The target was a MarR family transcriptional regulator from Actinomycetes.

Target sequence: MVASGTRSADAEVLIDDFASVLGRTMGWPPMAGRTAGVLMLAEGAMSAQQLQADVGASAGSMSEITRLLITNGVVQRVKAPGARHFVYEWRADAWVGCLEHQLRQTRDLRDLAHRTEANGAALPETQRRRLHDMAGYYDFMVARLTALLEEYRAGL

Starting binder sequence: MMTRDEFRRFLKDFLRYAKDEYPDFYKDGVGDFTDDDFDELYNVYKEAYEEQGNVESDEEMRKVLKGMFRYIGDNFDVNEDDLDEAFERFFN

A model of the two together, with the target as the first chain:
């Protein structure tokens, strides 16, 4: 039934799953999940033009998608010396990048929690307790994610 | 909507302005934009123009061009801070 066109039917099923699942779990646009799947299965780096053609996304959408994937730590932008264009590739250490991104987000929330607790000293006791609990939660999470990242790196 | 020749003249004028006003605009090992680069960027411009819809004001055209310049910053090895500042000065 299925004849391979540009990519095998099996690869297309995997990429469709990335588009669907990452969209729902991460809050990503479906084309961002699809682009992640395309890059993960690619033999090498791809240009923005190649990604646009493969995914069927506009240039503007692809700029937003590549920024999202780089921020999430799974894709990197690279170029050869003297080249004008960047190209995009799945990072060899993508899951370290993913954990590093999560840790950065968690640290930002910890910093917010401590600022808000300090600035909320005049709030009623119940609200002050909520802010204190938030600060404690994020202190715990930063410590645990830091240790987890080091453990994951050591096992590579 | 600018034609291909109008767009290329516009973008060449902008890039000359940016290079003249911002000595670090092109990063090390990066030369001038090629004809293929200009054709790529014209297609980006056209796509942004069509997505914007009815472009009748300078404000709407500026939004279209800002989208294209964001693409340049993301995909070409230029100084992004200089690009942003050059855009603001060139169009204000």
């Amino acid at each position: 039934m299925v004849a391979s066109g540009t990519r095998s039917a099996d690869a297309e099923v995997l990429i469709d799953d990335f588009a669907s699942v990452l969209g729902r779990t991460m809050g990503w646009p479906p084309m961002a999940g699809r682009t992640a799947g395309v890059l993960m299965l690619a033999e090498g780096a791809m240009s923005a033009q190649q990604l646009q053609a493969d995914v069927g996304a506009s240039a503007g959408s692809m700029s937003e998608i590549t920024r999202l994937l780089i921020t999430n730590g799974v894709v990197q932008r690279v170029k050869a010396p003297g080249a004008r264009h960047f190209v995009y590739e799945w990072r060899a250490d993508a899951w370290v990048g993913c954990l590093e991104h999560q840790l950065r987000q968690t640290r930002d929330l910890r910093d917010l929690a401590h600022r808000t607790e300090a600035n909320g000293a005049a709030l009623p006791e119940t609200q002050r307790r909520r802010l204190h609990d938030m600060a404690g939660y994020y202190d715990f999470m930063v410590a645990r994610l830091t240790a987890l990242l080091e453990e994951y790196r050591a096992g590579l | 909507m600018m034609t291909r020749d109008e767009f290329r003249r516009f973008l060449k004028d902008f890039l000359r302005y940016a290079k003249d006003e911002y000595p670090d605009f092109y990063k090390d090992g990066v030369g001038d934009f090629t004809d293929d680069d200009f054709d790529e960027l014209y297609n980006v411009y056209k796509e942004a123009y069509e997505e914007q819809g009815n472009v009748e004001s300078d404000e709407e055209m500026r939004k279209v061009l800002k989208g294209m310049f964001r693409y340049i910053g993301d995909n070409f090895d230029v100084n992004e801070d200089d690009l942003d500042e050059a855009f603001e000065r060139f169009f204000n």

All structures here were modeled, and every effect on binding is a prediction drawn from them, not a measurement.

Trial 1 made the binder edit D74→S, and predicted affinity turned out higher. In the binder's third helix, D74 had formed a salt bridge with target R67 and a hydrogen bond with target S63. Serine hydrogen-bonded to both and kept the backbone bonds to target R77 and Y88. Binder E80 switched its salt bridge from R77 to R67, and binder R70 gained a backbone bond to R67, while binder Y71 lost its bond to target Q52. The smaller, neutral side chain may have let its neighbors engage R67 more favorably. This design became the template.

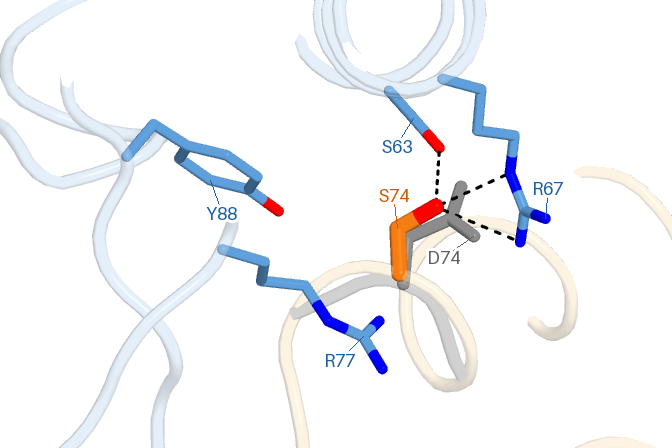
D74→S beside target S63, R67, R77 and Y88, with the old side chain in gray, the new one in orange and target residues in blue. The close-ups each come from a single predicted structure, whose polar contacts are dashed; the text counts only contacts that most of the models share.

Trial 2 introduced E80→D, which was predicted to make the binder bind much worse. E80, in the fourth helix, had been salt-bridged to target R67, and the variant could not be placed reliably on the target. Aspartate keeps the charge but is one methylene shorter, so reach probably mattered here. The template kept E80.

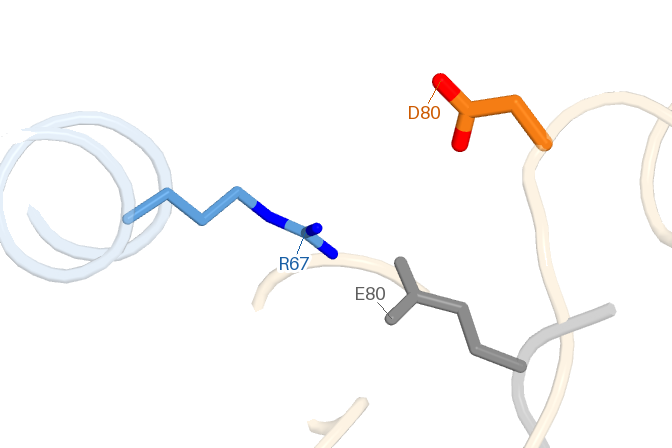
E80→D near target R67, with the variant laid onto the earlier design's pose.

Under V30→G/T34→Y/R70→D in trial 3, computed affinity went down sharply, and no dependable binding arrangement emerged. In the binder's loop, V30 had rested against target G82 and R84, while T34 had no stable contact. In the third helix, R70 had paired with target E64 and lain against R67. Glycine may have loosened the loop, and aspartate may have repelled E64, but no single edit could be blamed. None was kept.

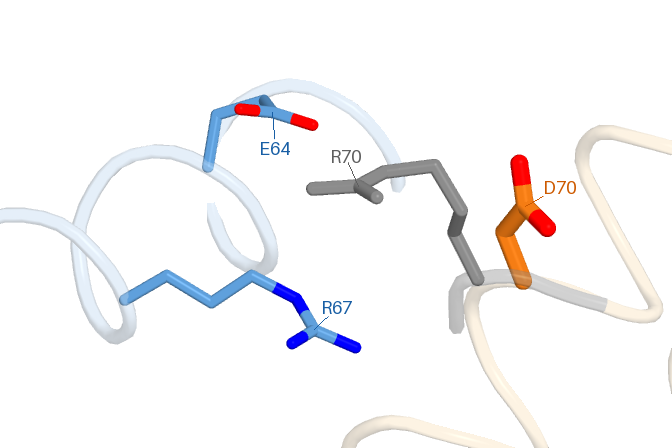
R70→D with target E64 and R67.

In trial 4, predicted affinity following E51→S was lower. E51, in the binder's second helix, had hydrogen-bonded to target S58, whereas serine made no lasting contact. Although serine can also form hydrogen bonds, it was probably too short to span this gap. The template was unchanged.

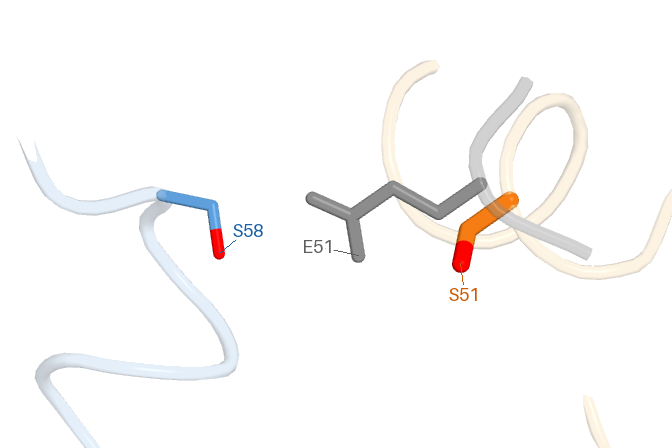
E51→S with target S58.

Trial 5 tried V30→P, and the binder was predicted to bind better. Valine had lain against G82 and R84 in the target loop spanning K79 to F86. Proline lay against A83 and R84 instead, and binder E40 gained packing against target H85. Proline offers a compact nonpolar surface and restricts the backbone, either of which could have helped, though this modest shift in contacts did not settle the cause. P30 joined S74 in the template.

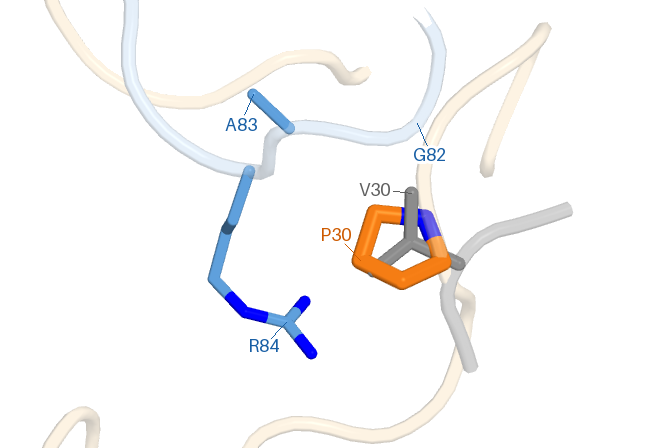
V30→P with target G82, A83 and R84.

Under D37→F/F76→L/E80→F in trial 6, modeled affinity fell steeply, and the complex had no trustworthy geometry. Binder D37, in the second helix, had formed a salt bridge with target R84, and binder E80 one with target R67. F76, in the loop after the third helix, had packed against target R84 and H85. Together the edits took away the acidic partners of those arginines and an aromatic face, all plausible costs that this trial could not separate. The set was dropped.

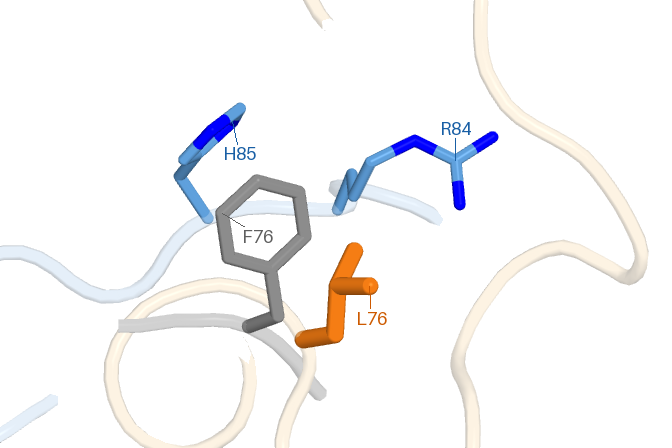
F76→L near target R84 and H85, with the variant laid onto the earlier design's pose.

Following E47→Q in trial 7, expected affinity came out lower. From the binder's second helix, E47 had packed against target S58 and hydrogen-bonded to the backbone of target A59. Glutamine kept the bond but lost the packing. A carboxylate generally accepts a backbone hydrogen bond more strongly than a neutral amide does, which may explain why a side chain of nearly the same size fell short. E47 stayed.

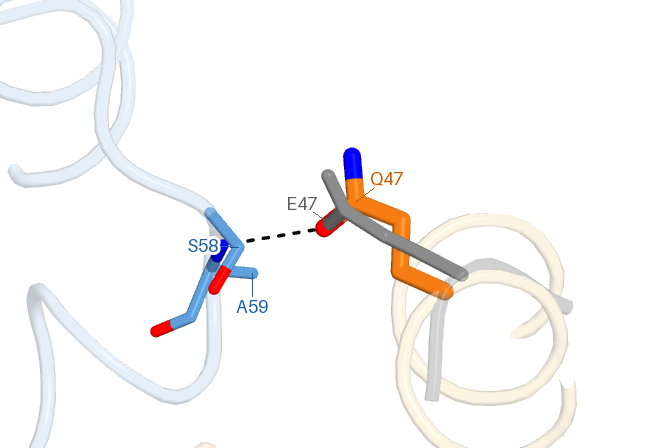
E47→Q with target S58 and A59.

Trial 8 made the edit G73→N, which left the binder binding far worse in the prediction. This third-helix position kept its backbone bond to target R77, and binder P30 gained contact with target G82. Close by, however, binder R70 lost both its backbone bond and its packing with target R67, and binder S74 lost its bond to target S63. Adding a side chain where there had been none seemed to have nudged the helix out of place. The template retained glycine.

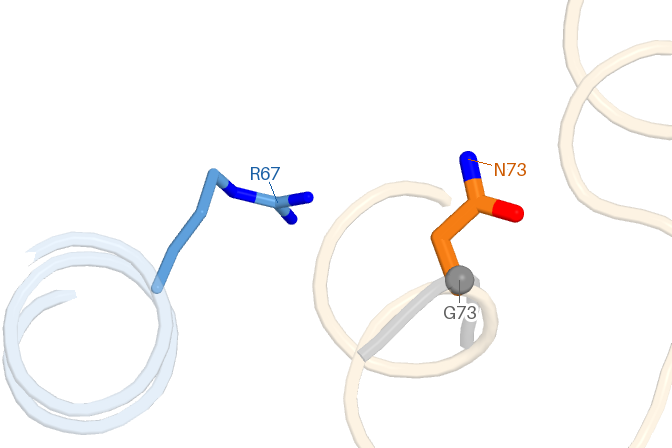
G73→N with target R67.

Under P30→W in trial 9, predicted affinity held roughly steady. Tryptophan packed against target G82 and R84, where proline had touched A83 and R84. Binder D28 gained a salt bridge with target K79 and a bond to the G82 backbone. In exchange, binder G31 and D32 lost their backbone bonds to R84, and binder E40 its packing on target H85. The gains and losses apparently balanced, suggesting that proline's rigidity was not the only way to serve this position. P30 remained in the template.

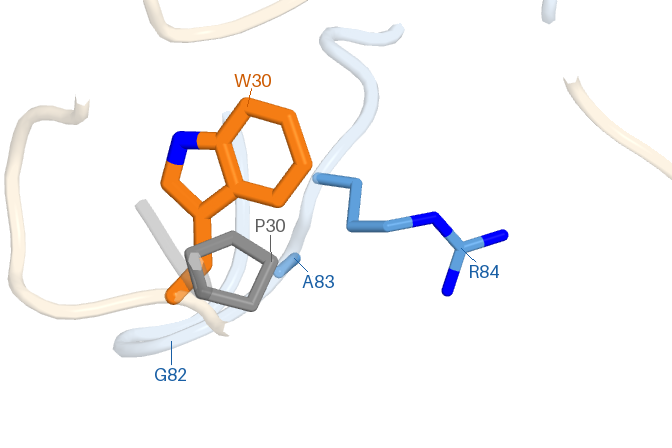
P30→W with target G82, A83 and R84.

In trial 10, computed affinity after P30→Q/D32→E/V44→F turned out much lower, with no credible placement on the target. Binder P30 had packed against target A83 and R84, and binder D32 had bonded to R84 through its backbone. V44, in the second helix, had sat against target A59. Phenylalanine might have crowded that contact, but the loop edits could also have been responsible. All were discarded.

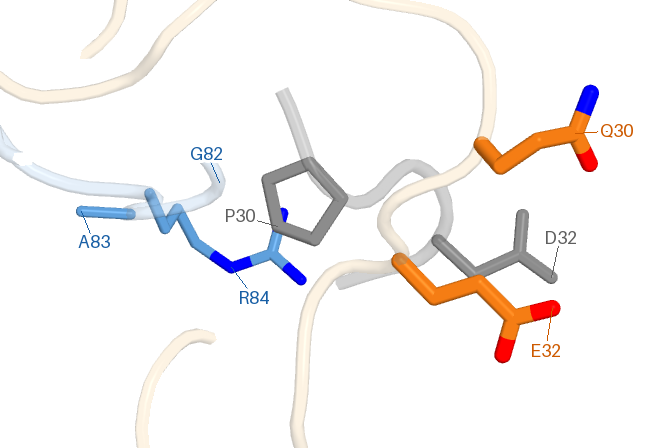
P30→Q/D32→E near target G82, A83 and R84, with the variant laid onto the earlier design's pose.

Trial 11 introduced T34→Q, and the binder was predicted to bind about as well as before. Threonine in this loop position had only grazed target R84, while the longer glutamine packed against it. Binder D36 gained a salt bridge with R84, and binder P30 reached target G82. However, the backbone bonds from binder G31 and D32 to R84 disappeared, as did binder E40's packing on target H85. The loop seemed to have traded one hold on R84 for another, and the edit was not adopted.

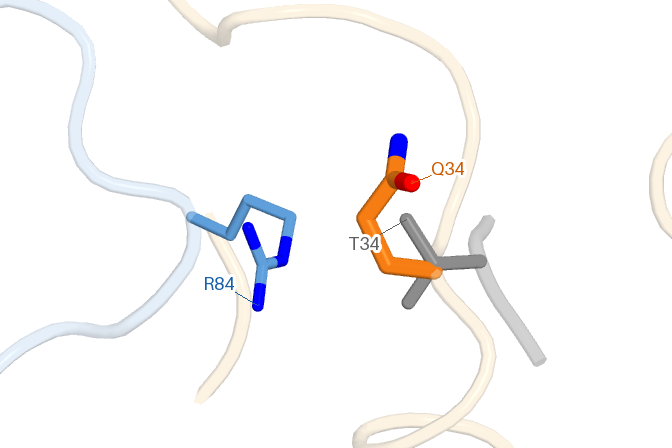
T34→Q with target R84.

Under F33→H/E40→D/E47→M in trial 12, modeled affinity dropped greatly, and the binder's position became too uncertain to read contacts from. Binder F33 had packed against target R84, E40 had packed against and bonded to target H85, and E47 had engaged target S58 and A59. The edits made the ring more polar, shortened one acid and replaced another with a poor hydrogen-bond acceptor. Any of these could have contributed, and the template stood.

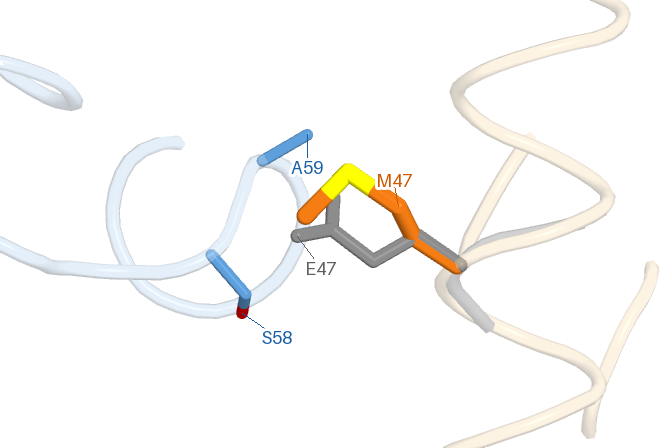
E47→M near target S58 and A59, with the variant laid onto the earlier design's pose.

Predicted affinity following R70→E in trial 13 was far lower. Binder R70 had sat close to the like charge of target R67, so an acid might have looked a better match. Yet glutamate kept only the backbone bond to R67, losing the packing against it and the salt bridge with target E64. Binder S74 also lost its bond to target S63. The arginine's pairing and packing apparently outweighed the repulsion, consistent with trial 3, which also put an acid here. R70 was retained.

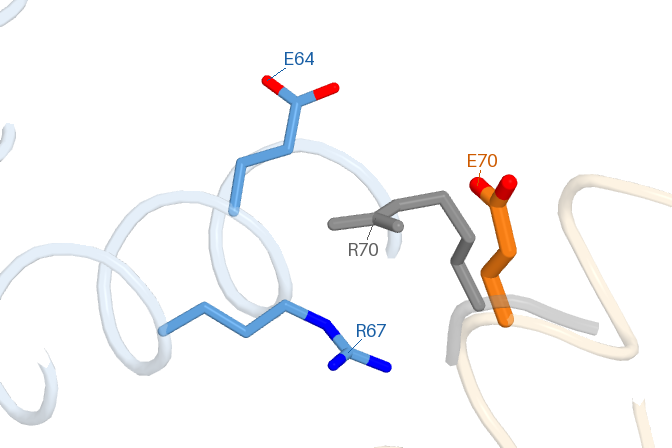
R70→E with target E64 and R67.

Trial 14 tried E51→H, which was predicted to make binding much worse. Like serine earlier, histidine failed to hold target S58, and this time distant contacts shifted too. Target R84 lost its packing with binder P30, its backbone bond with binder D32 and its salt bridge with binder D37. New contacts from binder Y26, D37 and E40 to target R84, H85 and Q49, respectively, evidently did not compensate. Both substitutions suggested that S58 suited a long, flexible acid, so E51 stayed.

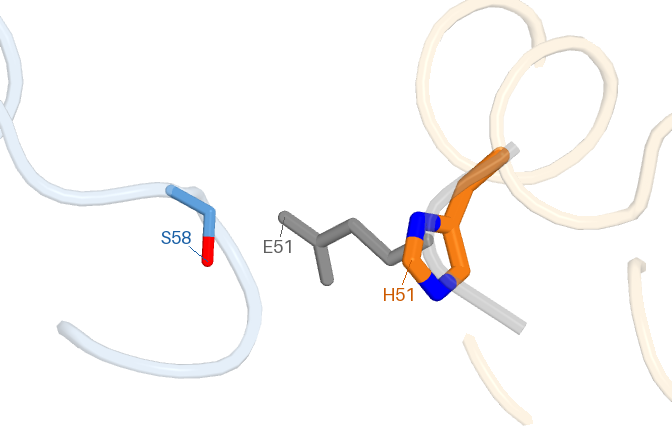
E51→H with target S58.

Under F33→L in trial 15, expected affinity went down. Phenylalanine in the binder's loop had packed against target R84, which leucine only brushed. Binder G31 lost its backbone bond to R84, and binder E40 its packing on target H85. A flat aromatic ring is a good partner for arginine, and the smaller, branched leucine probably supported it less well. The template was left as it was.

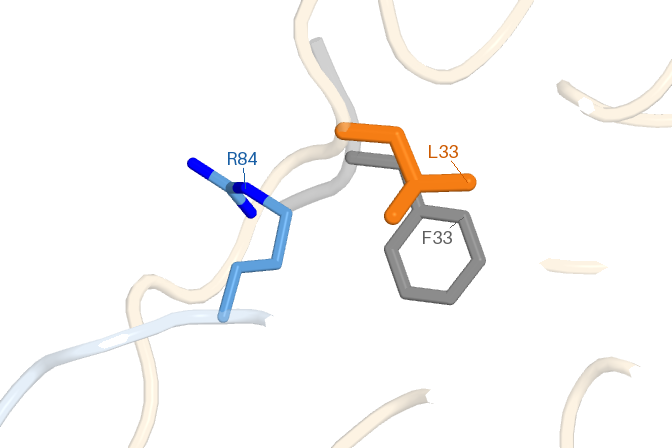
F33→L with target R84.

In trial 16, predicted affinity following D32→A/F33→L/F76→W came out higher. Binder A32 kept the backbone bond to target R84, which needs no particular side chain. L33 again made only glancing contact with R84, and G31 again lost its backbone bond. W76 preserved phenylalanine's packing against target R84 and H85 and added a hydrogen bond to H85. Binder D28 also gained a salt bridge with target K79 and a bond to the target G82 backbone. The gain belonged to the combination, even though F33→L alone had been unfavorable, and all three edits entered the template.

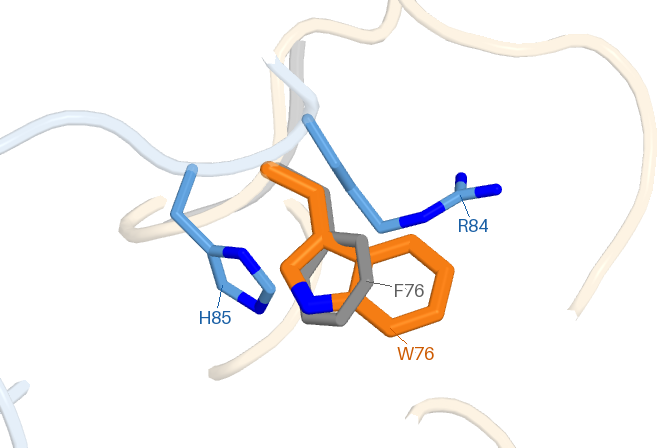
F76→W with target R84 and H85.

Trial 17 made the reversion W76→F, and the binder was predicted to bind far worse. Phenylalanine still packed against target R84 and H85, but the hydrogen bond to H85 was gone. This isolated tryptophan as important alongside A32 and L33, probably because its indole supplies both a broad aromatic face and an NH donor. It did not show whether A32 or L33 helped. W76 was kept.

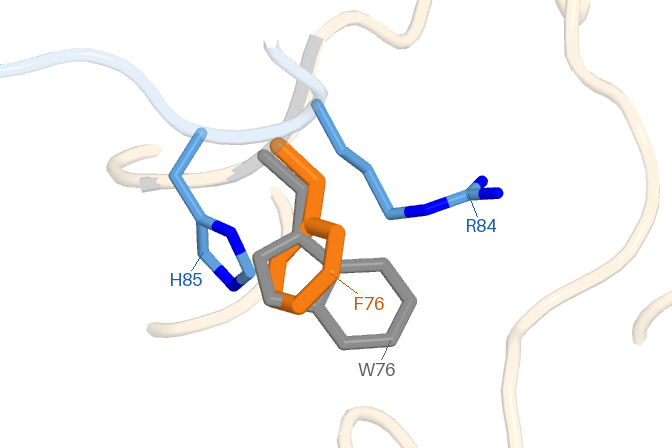
W76→F with target R84 and H85.

The best design overall came from trial 16 and carried V30→P/D32→A/F33→L/D74→S/F76→W. It was predicted to bind far better than the start, with a confidently modeled interface.

Final binder sequence: MMTRDEFRRFLKDFLRYAKDEYPDFYKDGPGALTDDDFDELYNVYKEAYEEQGNVESDEEMRKVLKGMFRYIGSNWDVNEDDLDEAFERFFN

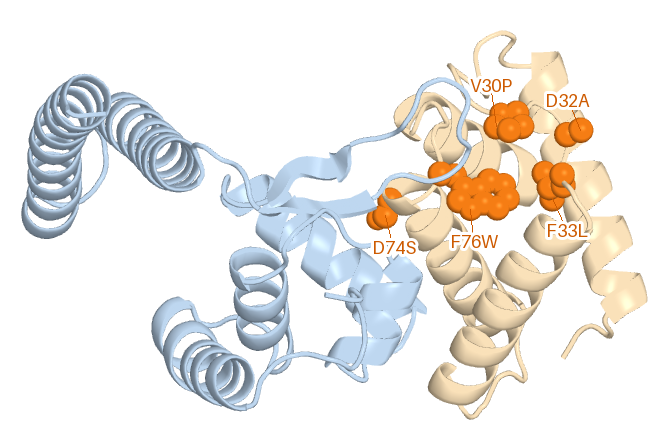
The whole final complex, with the target in pale blue, the binder in pale orange and side chains that differ from the start as orange spheres.

For this target, the predictions favored a close hold on the loop containing R84 and H85. Binder position 76 did best with tryptophan, and position 30 with proline or tryptophan. Acidic binder residues surrounded that loop, with D37 meeting R84, E40 meeting H85, and D28 and D77 meeting K79, though none was tested alone. The backbones of binder N75 and D77 also paired with those of target F86 and R84.

Along the target helix bearing S63, E64 and R67, the predictions favored a binder with arginine at 70, glycine at 73, a small polar serine at 74 and glutamate at 80. At target S58 and A59, they favored glutamate at both binder positions 47 and 51. They argued against shortening the acid at 80, replacing those at 47 or 51, adding bulk at 73, reversing the charge at 70, or putting leucine at 33 without tryptophan at 76. New contacts around R84 brought no predicted benefit in the trials where both G31 and D32 lost their backbone bonds to it.